Shaping a minibinder against a Haladaptatus DUF7344 protein

The starting design is a three-helix minibinder of 74 residues that rests its first two helices against a DUF7344 domain-containing protein from Haladaptatus. All structures and binding outcomes here are computed predictions, not assay results.

Target sequence: MGDDSPLNDEISSESSHPTLHDVVETLGLPTHLSISPELHGLLASEPRQAVLAHLHETDRQVTVAELVDHLVTTDVERDEQRARTVLHHVHLPKLSDGGLVAWNRREDAVSASFGERPR

Starting design: SMYMYVVILQFRRVLRNMVQDYVKAKKDGSVSKAELEKRKKAVKLLGNAIIREAEKEGDKESVAKVKALIAAVN

On binder helix 1, Tyr3 and Val6 lie against target Leu43, while Leu9, Gln10 and Arg13 gather around target Phe114. Binder Phe11 meets target Leu20 and Val24, and helix 2 covers neighbouring target Val23 and Leu27. Mutations always refer to the binder.

The first trial combines Q10M and R52Y, which, from what the model says, likely enhance binding greatly. Gln10 touches target Leu33 and Phe114; in a shifted pose, Met10 keeps Phe114 and reaches target Leu43, His56 and Leu100. A flexible nonpolar chain plausibly suits this largely hydrophobic pocket better than an amide. On helix 2, Tyr52 stays against target His17 but lacks arginine's hydrogen bond to the target Pro18 backbone. Neither mutation can be credited alone, and both are carried forward.

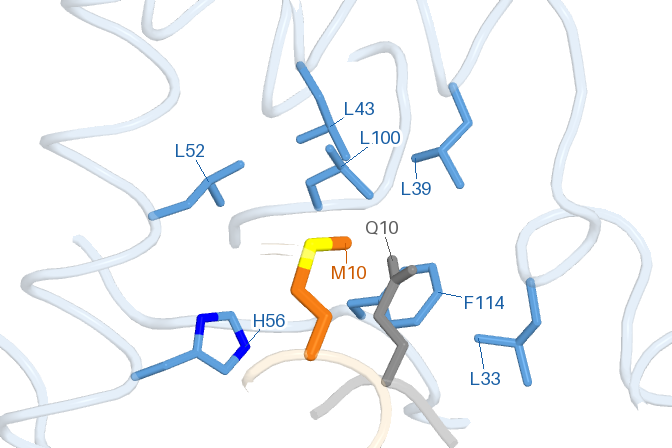
Q10M among target Leu43, His56, Leu100 and Phe114, with the old side chain gray, the new one orange and target residues blue. In every panel, a dashed line is a polar contact in that particular model; the text follows the consensus of the predictions, so the two can differ.

Were this improved binder to take on M10E, F11L, L46W and A49I, the predicted result would be a large loss of binding. No reliable pose emerges, so the new contacts are unknown. Burying a charge in Met10's pocket could be costly, as could crowding target Val23 with larger helix 2 residues.

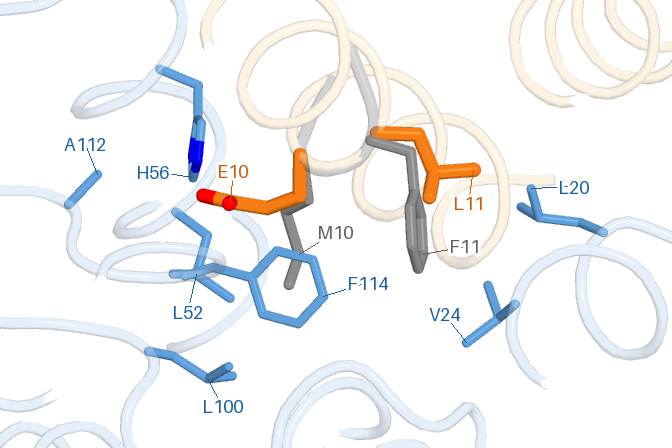
M10E and F11L, laid onto the earlier pose, near target Leu20, Val24, Leu100 and Phe114.

Applied to the best design so far, V19A, Q20E, K27R and G58H are predicted to benefit binding. Of these positions, only 20, on helix 1, acquires a steady contact, a salt bridge to target Arg117. Binder Asn17 also gains contact with that arginine and a hydrogen bond to the target Gly115 backbone. Charge pairing is a likely explanation, though not an isolated one. All four mutations join the best design so far.

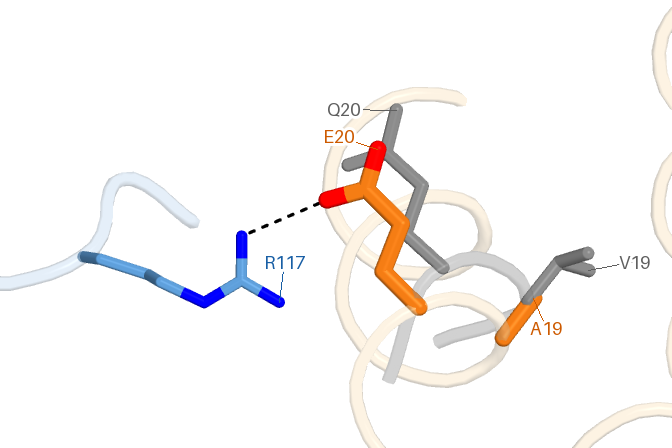
Q20E and V19A, shown with target Arg117.

According to the model, V6F, A42F, A49V and Y52F likely diminish binding sharply. Phe6 adds target Leu43 and Ala53 to valine's contacts, and Phe42 and Val49 also touch more of the target. However, binder Tyr3 and Tyr5 lose their hydrogen bonds to target His40 and Glu57, respectively. The added bulk may unseat the start of helix 1.

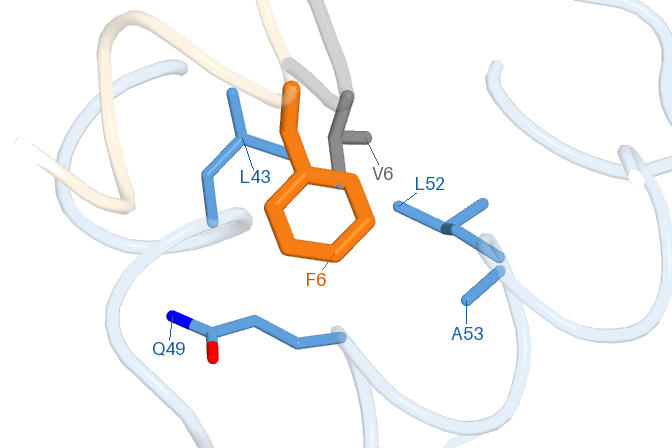
V6F beside target Leu43, Gln49, Leu52 and Ala53.

Were the binder to adopt Y3D, M10Q, F11I and R16E, a large loss of binding would be expected. The variant cannot be placed with confidence. The mutations remove two interface rings and the pocket methionine, and put an acid where binder Arg16 pairs with target Asp59; any of these could contribute.

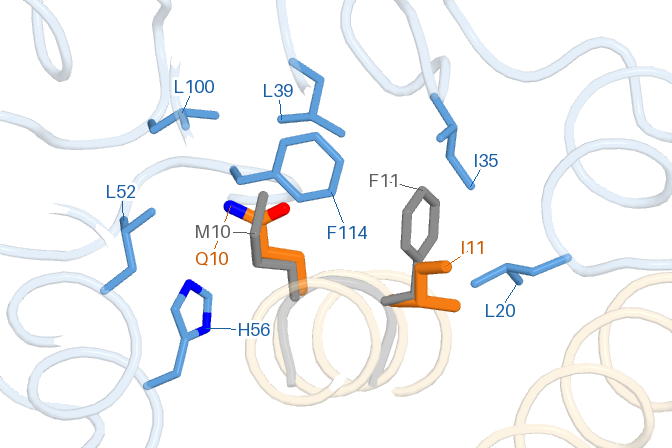
F11I and M10Q, overlaid on the earlier pose, near target Leu20, Ile35, His56 and Phe114.

In the next trial, M10I, F11L, Y52R and A71K are predicted to be strongly detrimental. Ile10 touches target Leu33 and Phe114, as the original glutamine does, missing the rest of the pocket. Leu11 keeps target Leu20 and Val24 but loses Ile35 and Phe114, suggesting that both replacements lack reach. Arg52 recovers its original hydrogen bond, and Lys71, on helix 3, makes no lasting contact.

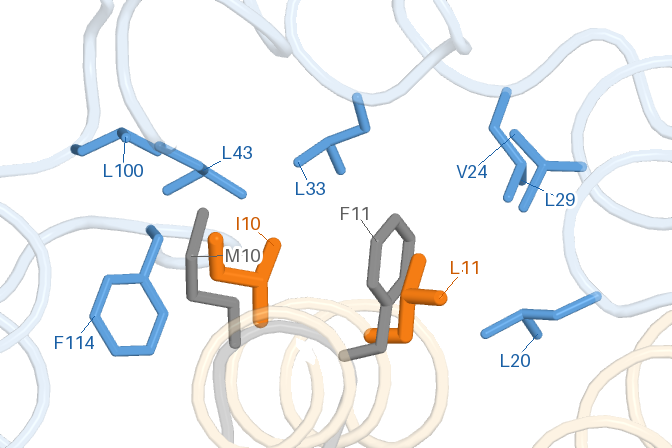
M10I and F11L with target Leu20, Val24, Leu33 and Phe114.

The model indicates that Y5M, F11V, R16M and L45M likely weaken binding considerably. Met5 loses tyrosine's hydrogen bond to target Glu57, Met16 cannot form the salt bridge to target Asp59, and the small Val11 retains only target Leu20. Met45 preserves leucine's contacts, so the cost probably arises on helix 1.

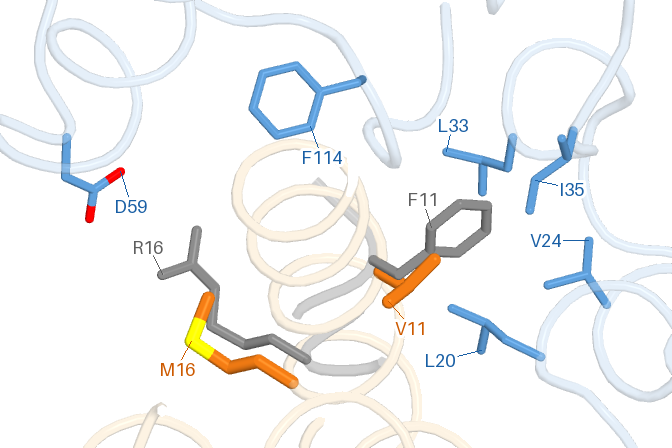
F11V and R16M with target Leu20, Ile35, Asp59 and Phe114.

With V14L, R16N, E20V and D21E, the computed result would be a large loss of binding. Val14 sits against target Leu33 and Phe114, whereas Leu14 only grazes target Leu29. Asn16 loses target Asp59, and both salt bridges to target Arg117 disappear. Glu21 keeps aspartate's charge without its pairing, which suggests that placement matters alongside charge.

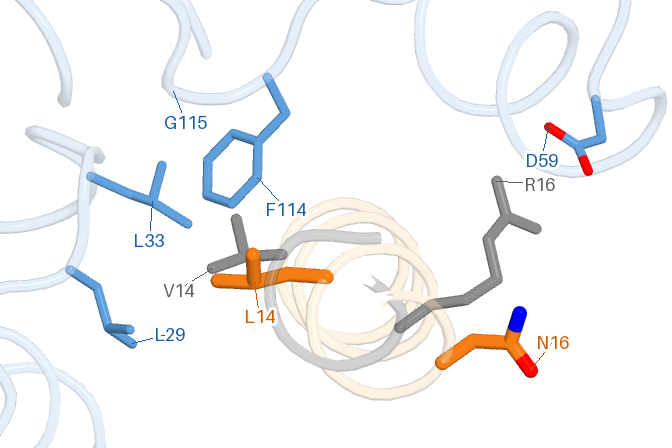
V14L and R16N near target Leu29, Leu33, Asp59 and Phe114.

Applied together, M10F and A34K are predicted to be highly detrimental to binding. The model finds no dependable pose. Because Ala34, on helix 2, has no steady target contact, the likelier cause is a rigid ring fitting poorly where methionine can bend.

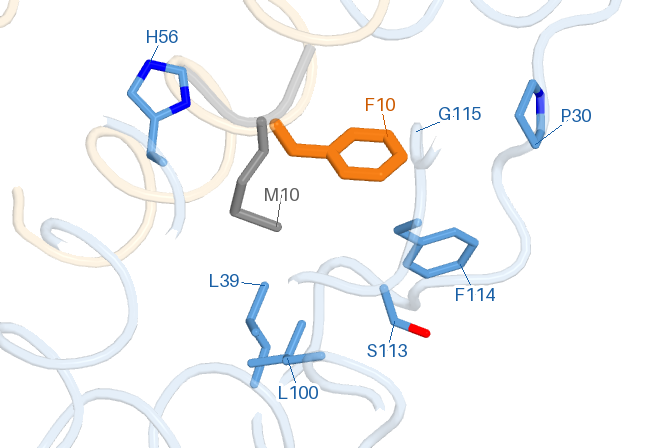
M10F with target Leu39, His56, Leu100 and Phe114.

From what the model says, M2Y, Y3V, M10Y and L45R likely diminish binding greatly. Tyr2 gains a hydrogen bond to the target Gln49 backbone, but Val3 cannot keep the one to target His40. Tyr10 lies against target Leu33 and Phe114, apparently outside methionine's pocket. Arg45 merely brushes target Val23 and Leu27, a nonpolar patch that leucine covers.

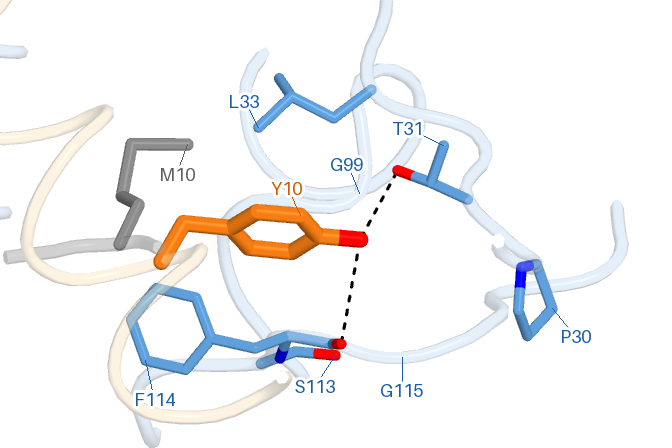
M10Y near target Pro30, Leu33 and Phe114.

Were the binder to take on Y3E, F11H, R13E and E20D, predicted binding would fall steeply. Glu3 still hydrogen-bonds to target His40, but the more polar His11 loses target Val24, Ile35 and Phe114. Glu13 gives up arginine's salt bridge to target Glu116 and approaches target Asp59, where repulsion is plausible. Asp20 no longer engages target Arg117, perhaps because it is shorter.

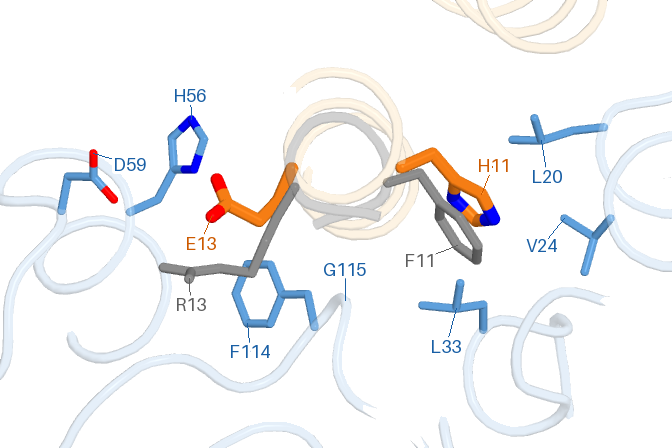
F11H and R13E with target Leu20, Leu33, Asp59 and Phe114.

The pair M2I and A42L is predicted to be very unfavorable for binding. Ile2 touches target Gln49 as methionine does, and Leu42 rests more fully on target Leu27 than alanine. Binder Tyr3 loses its hydrogen bond to target His40, but the contacts do not readily explain so large an effect.

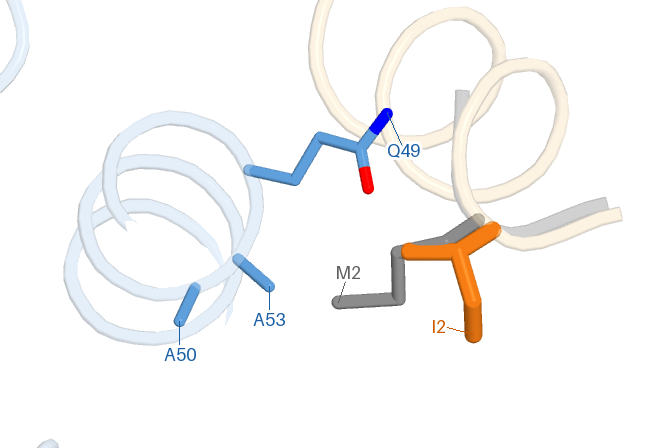
M2I beside target Gln49, Ala50 and Ala53.

By the model's account, R16N and N17K likely reduce binding sharply. Neutral Asn16 drops the salt bridge to target Asp59, and Lys17 loses asparagine's hold on target Gly115 and Arg117. Binder Glu20 and Asp21 also part from that arginine, possibly because the new lysine repels it or competes for the acids.

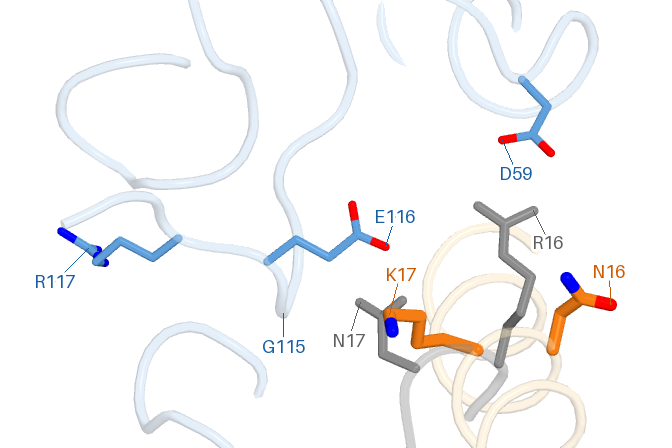
N17K and R16N with target Asp59, Gly115, Glu116 and Arg117.

If the binder carried R13V and R16E, the expected result would be much weaker binding. Val13 still touches target His56 but cannot pair with target Glu116, and Glu16 loses target Asp59. These acidic target residues appear to call for positive partners.

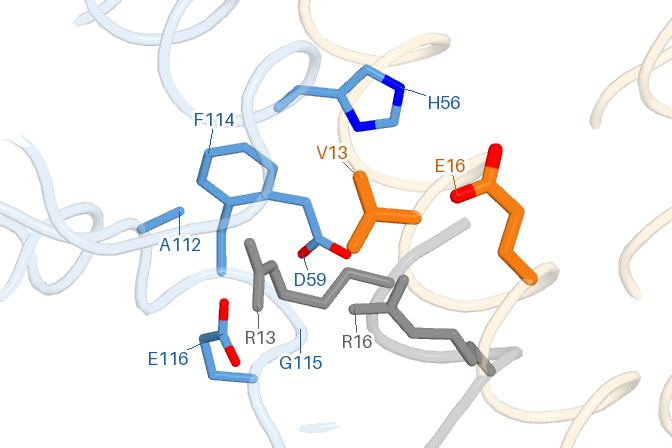
R13V and R16E near target His56, Asp59, Phe114 and Glu116.

Applied to the best design so far, M10L and Y52S are predicted to be strongly detrimental. Leu10 retains target His56 and Phe114 but misses Leu43 and Leu100, while the small Ser52 leaves target His17. Hydrophobicity alone may not suffice at position 10, although the lost ring at 52 could also be responsible.

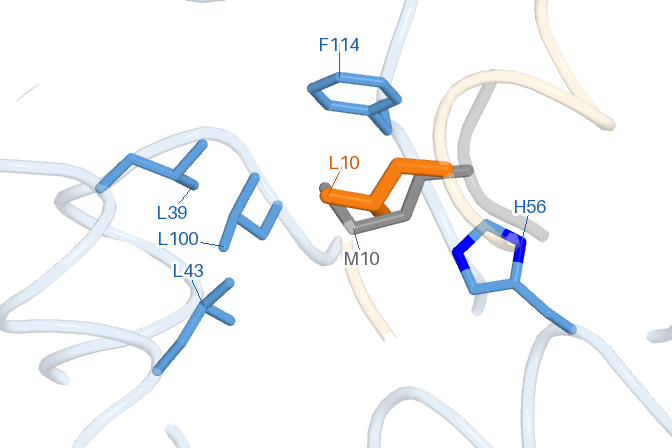
M10L among target Leu43, His56, Leu100 and Phe114.

The model suggests that Y5L and I50Y likely diminish binding greatly. Leu5 has no hydroxyl to offer target Glu57 and loses that contact, and binder Leu9 parts from target His56. Tyr50, like isoleucine, only skims target Leu20, so its extra bulk seems to offer nothing in return.

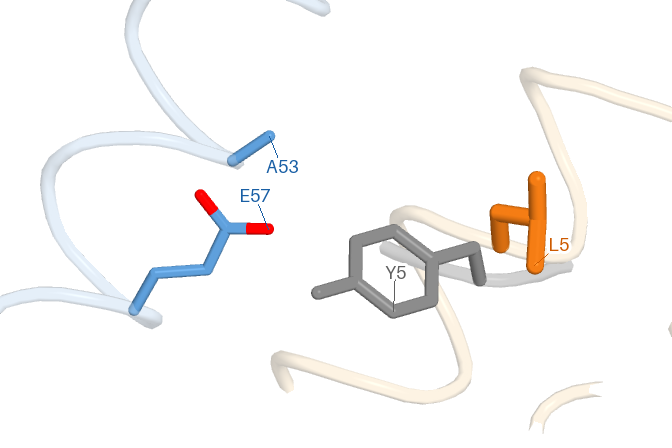
Y5L beside target Ala53 and Glu57.

Were the binder to adopt V7A and V14I, the modelled result would be a large loss of binding. Ala7 gives up glancing contacts with target Leu20 and Leu43, and Ile14 keeps target Phe114 while trading Leu33 for Gly115. These modest changes hint at a close steric fit but do not fully explain the outcome.

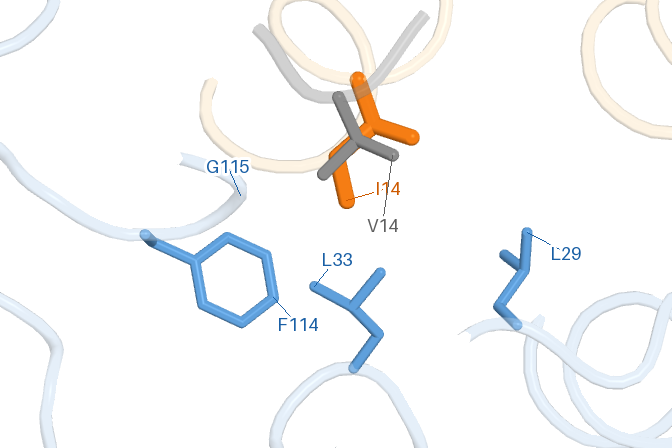
V14I with target Leu29, Leu33, Phe114 and Gly115.

The best design overall carries Q10M, V19A, Q20E, K27R, R52Y and G58H. Its interface is modelled with confidence, and it is predicted to bind far better than the starting design.

Final design: SMYMYVVILMFRRVLRNMAEDYVKAKRDGSVSKAELEKRKKAVKLLGNAIIYEAEKEHDKESVAKVKALIAAVN

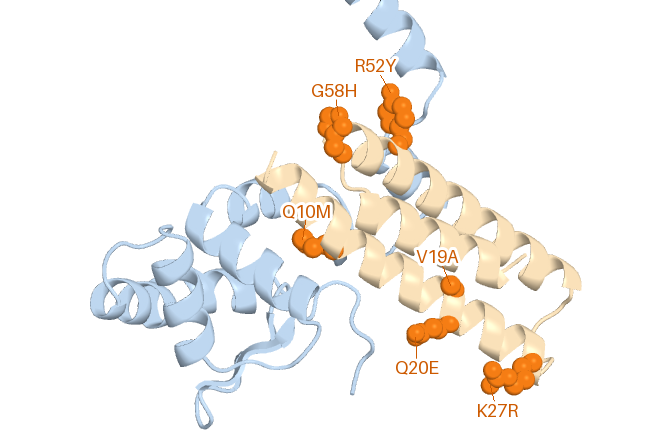
The final complex, with the target pale blue, the binder pale orange and side chains that differ from the start as orange spheres.

Against this target, the predictions favor a closely fitted hydrophobic center on binder helix 1, although no mutation is tested alone. Flexible Met10 reaches target Leu43, His56, Leu100 and Phe114, aromatic Phe11 spans target Leu20, Val24, Ile35 and Phe114, and compact valines suit binder positions 6 and 14. Helix 2 covers target Leu20, Val23 and Leu27 with nonpolar Leu45, Leu46 and Ala49, and sets Tyr52 against target His17.

Around that center, they favor matched polar partners: binder Tyr3 and Tyr5 for target His40 and Glu57, binder Arg13 and Arg16 for target Glu116 and Asp59, binder Asn17 for the target Gly115 backbone, and binder Glu20 and Asp21 for target Arg117. They disfavor binders with polar, branched or aromatic residues at 10, smaller or more polar ones at 11, added bulk at 6, 14, 42 or 49, or no positive charge at 13 or 16.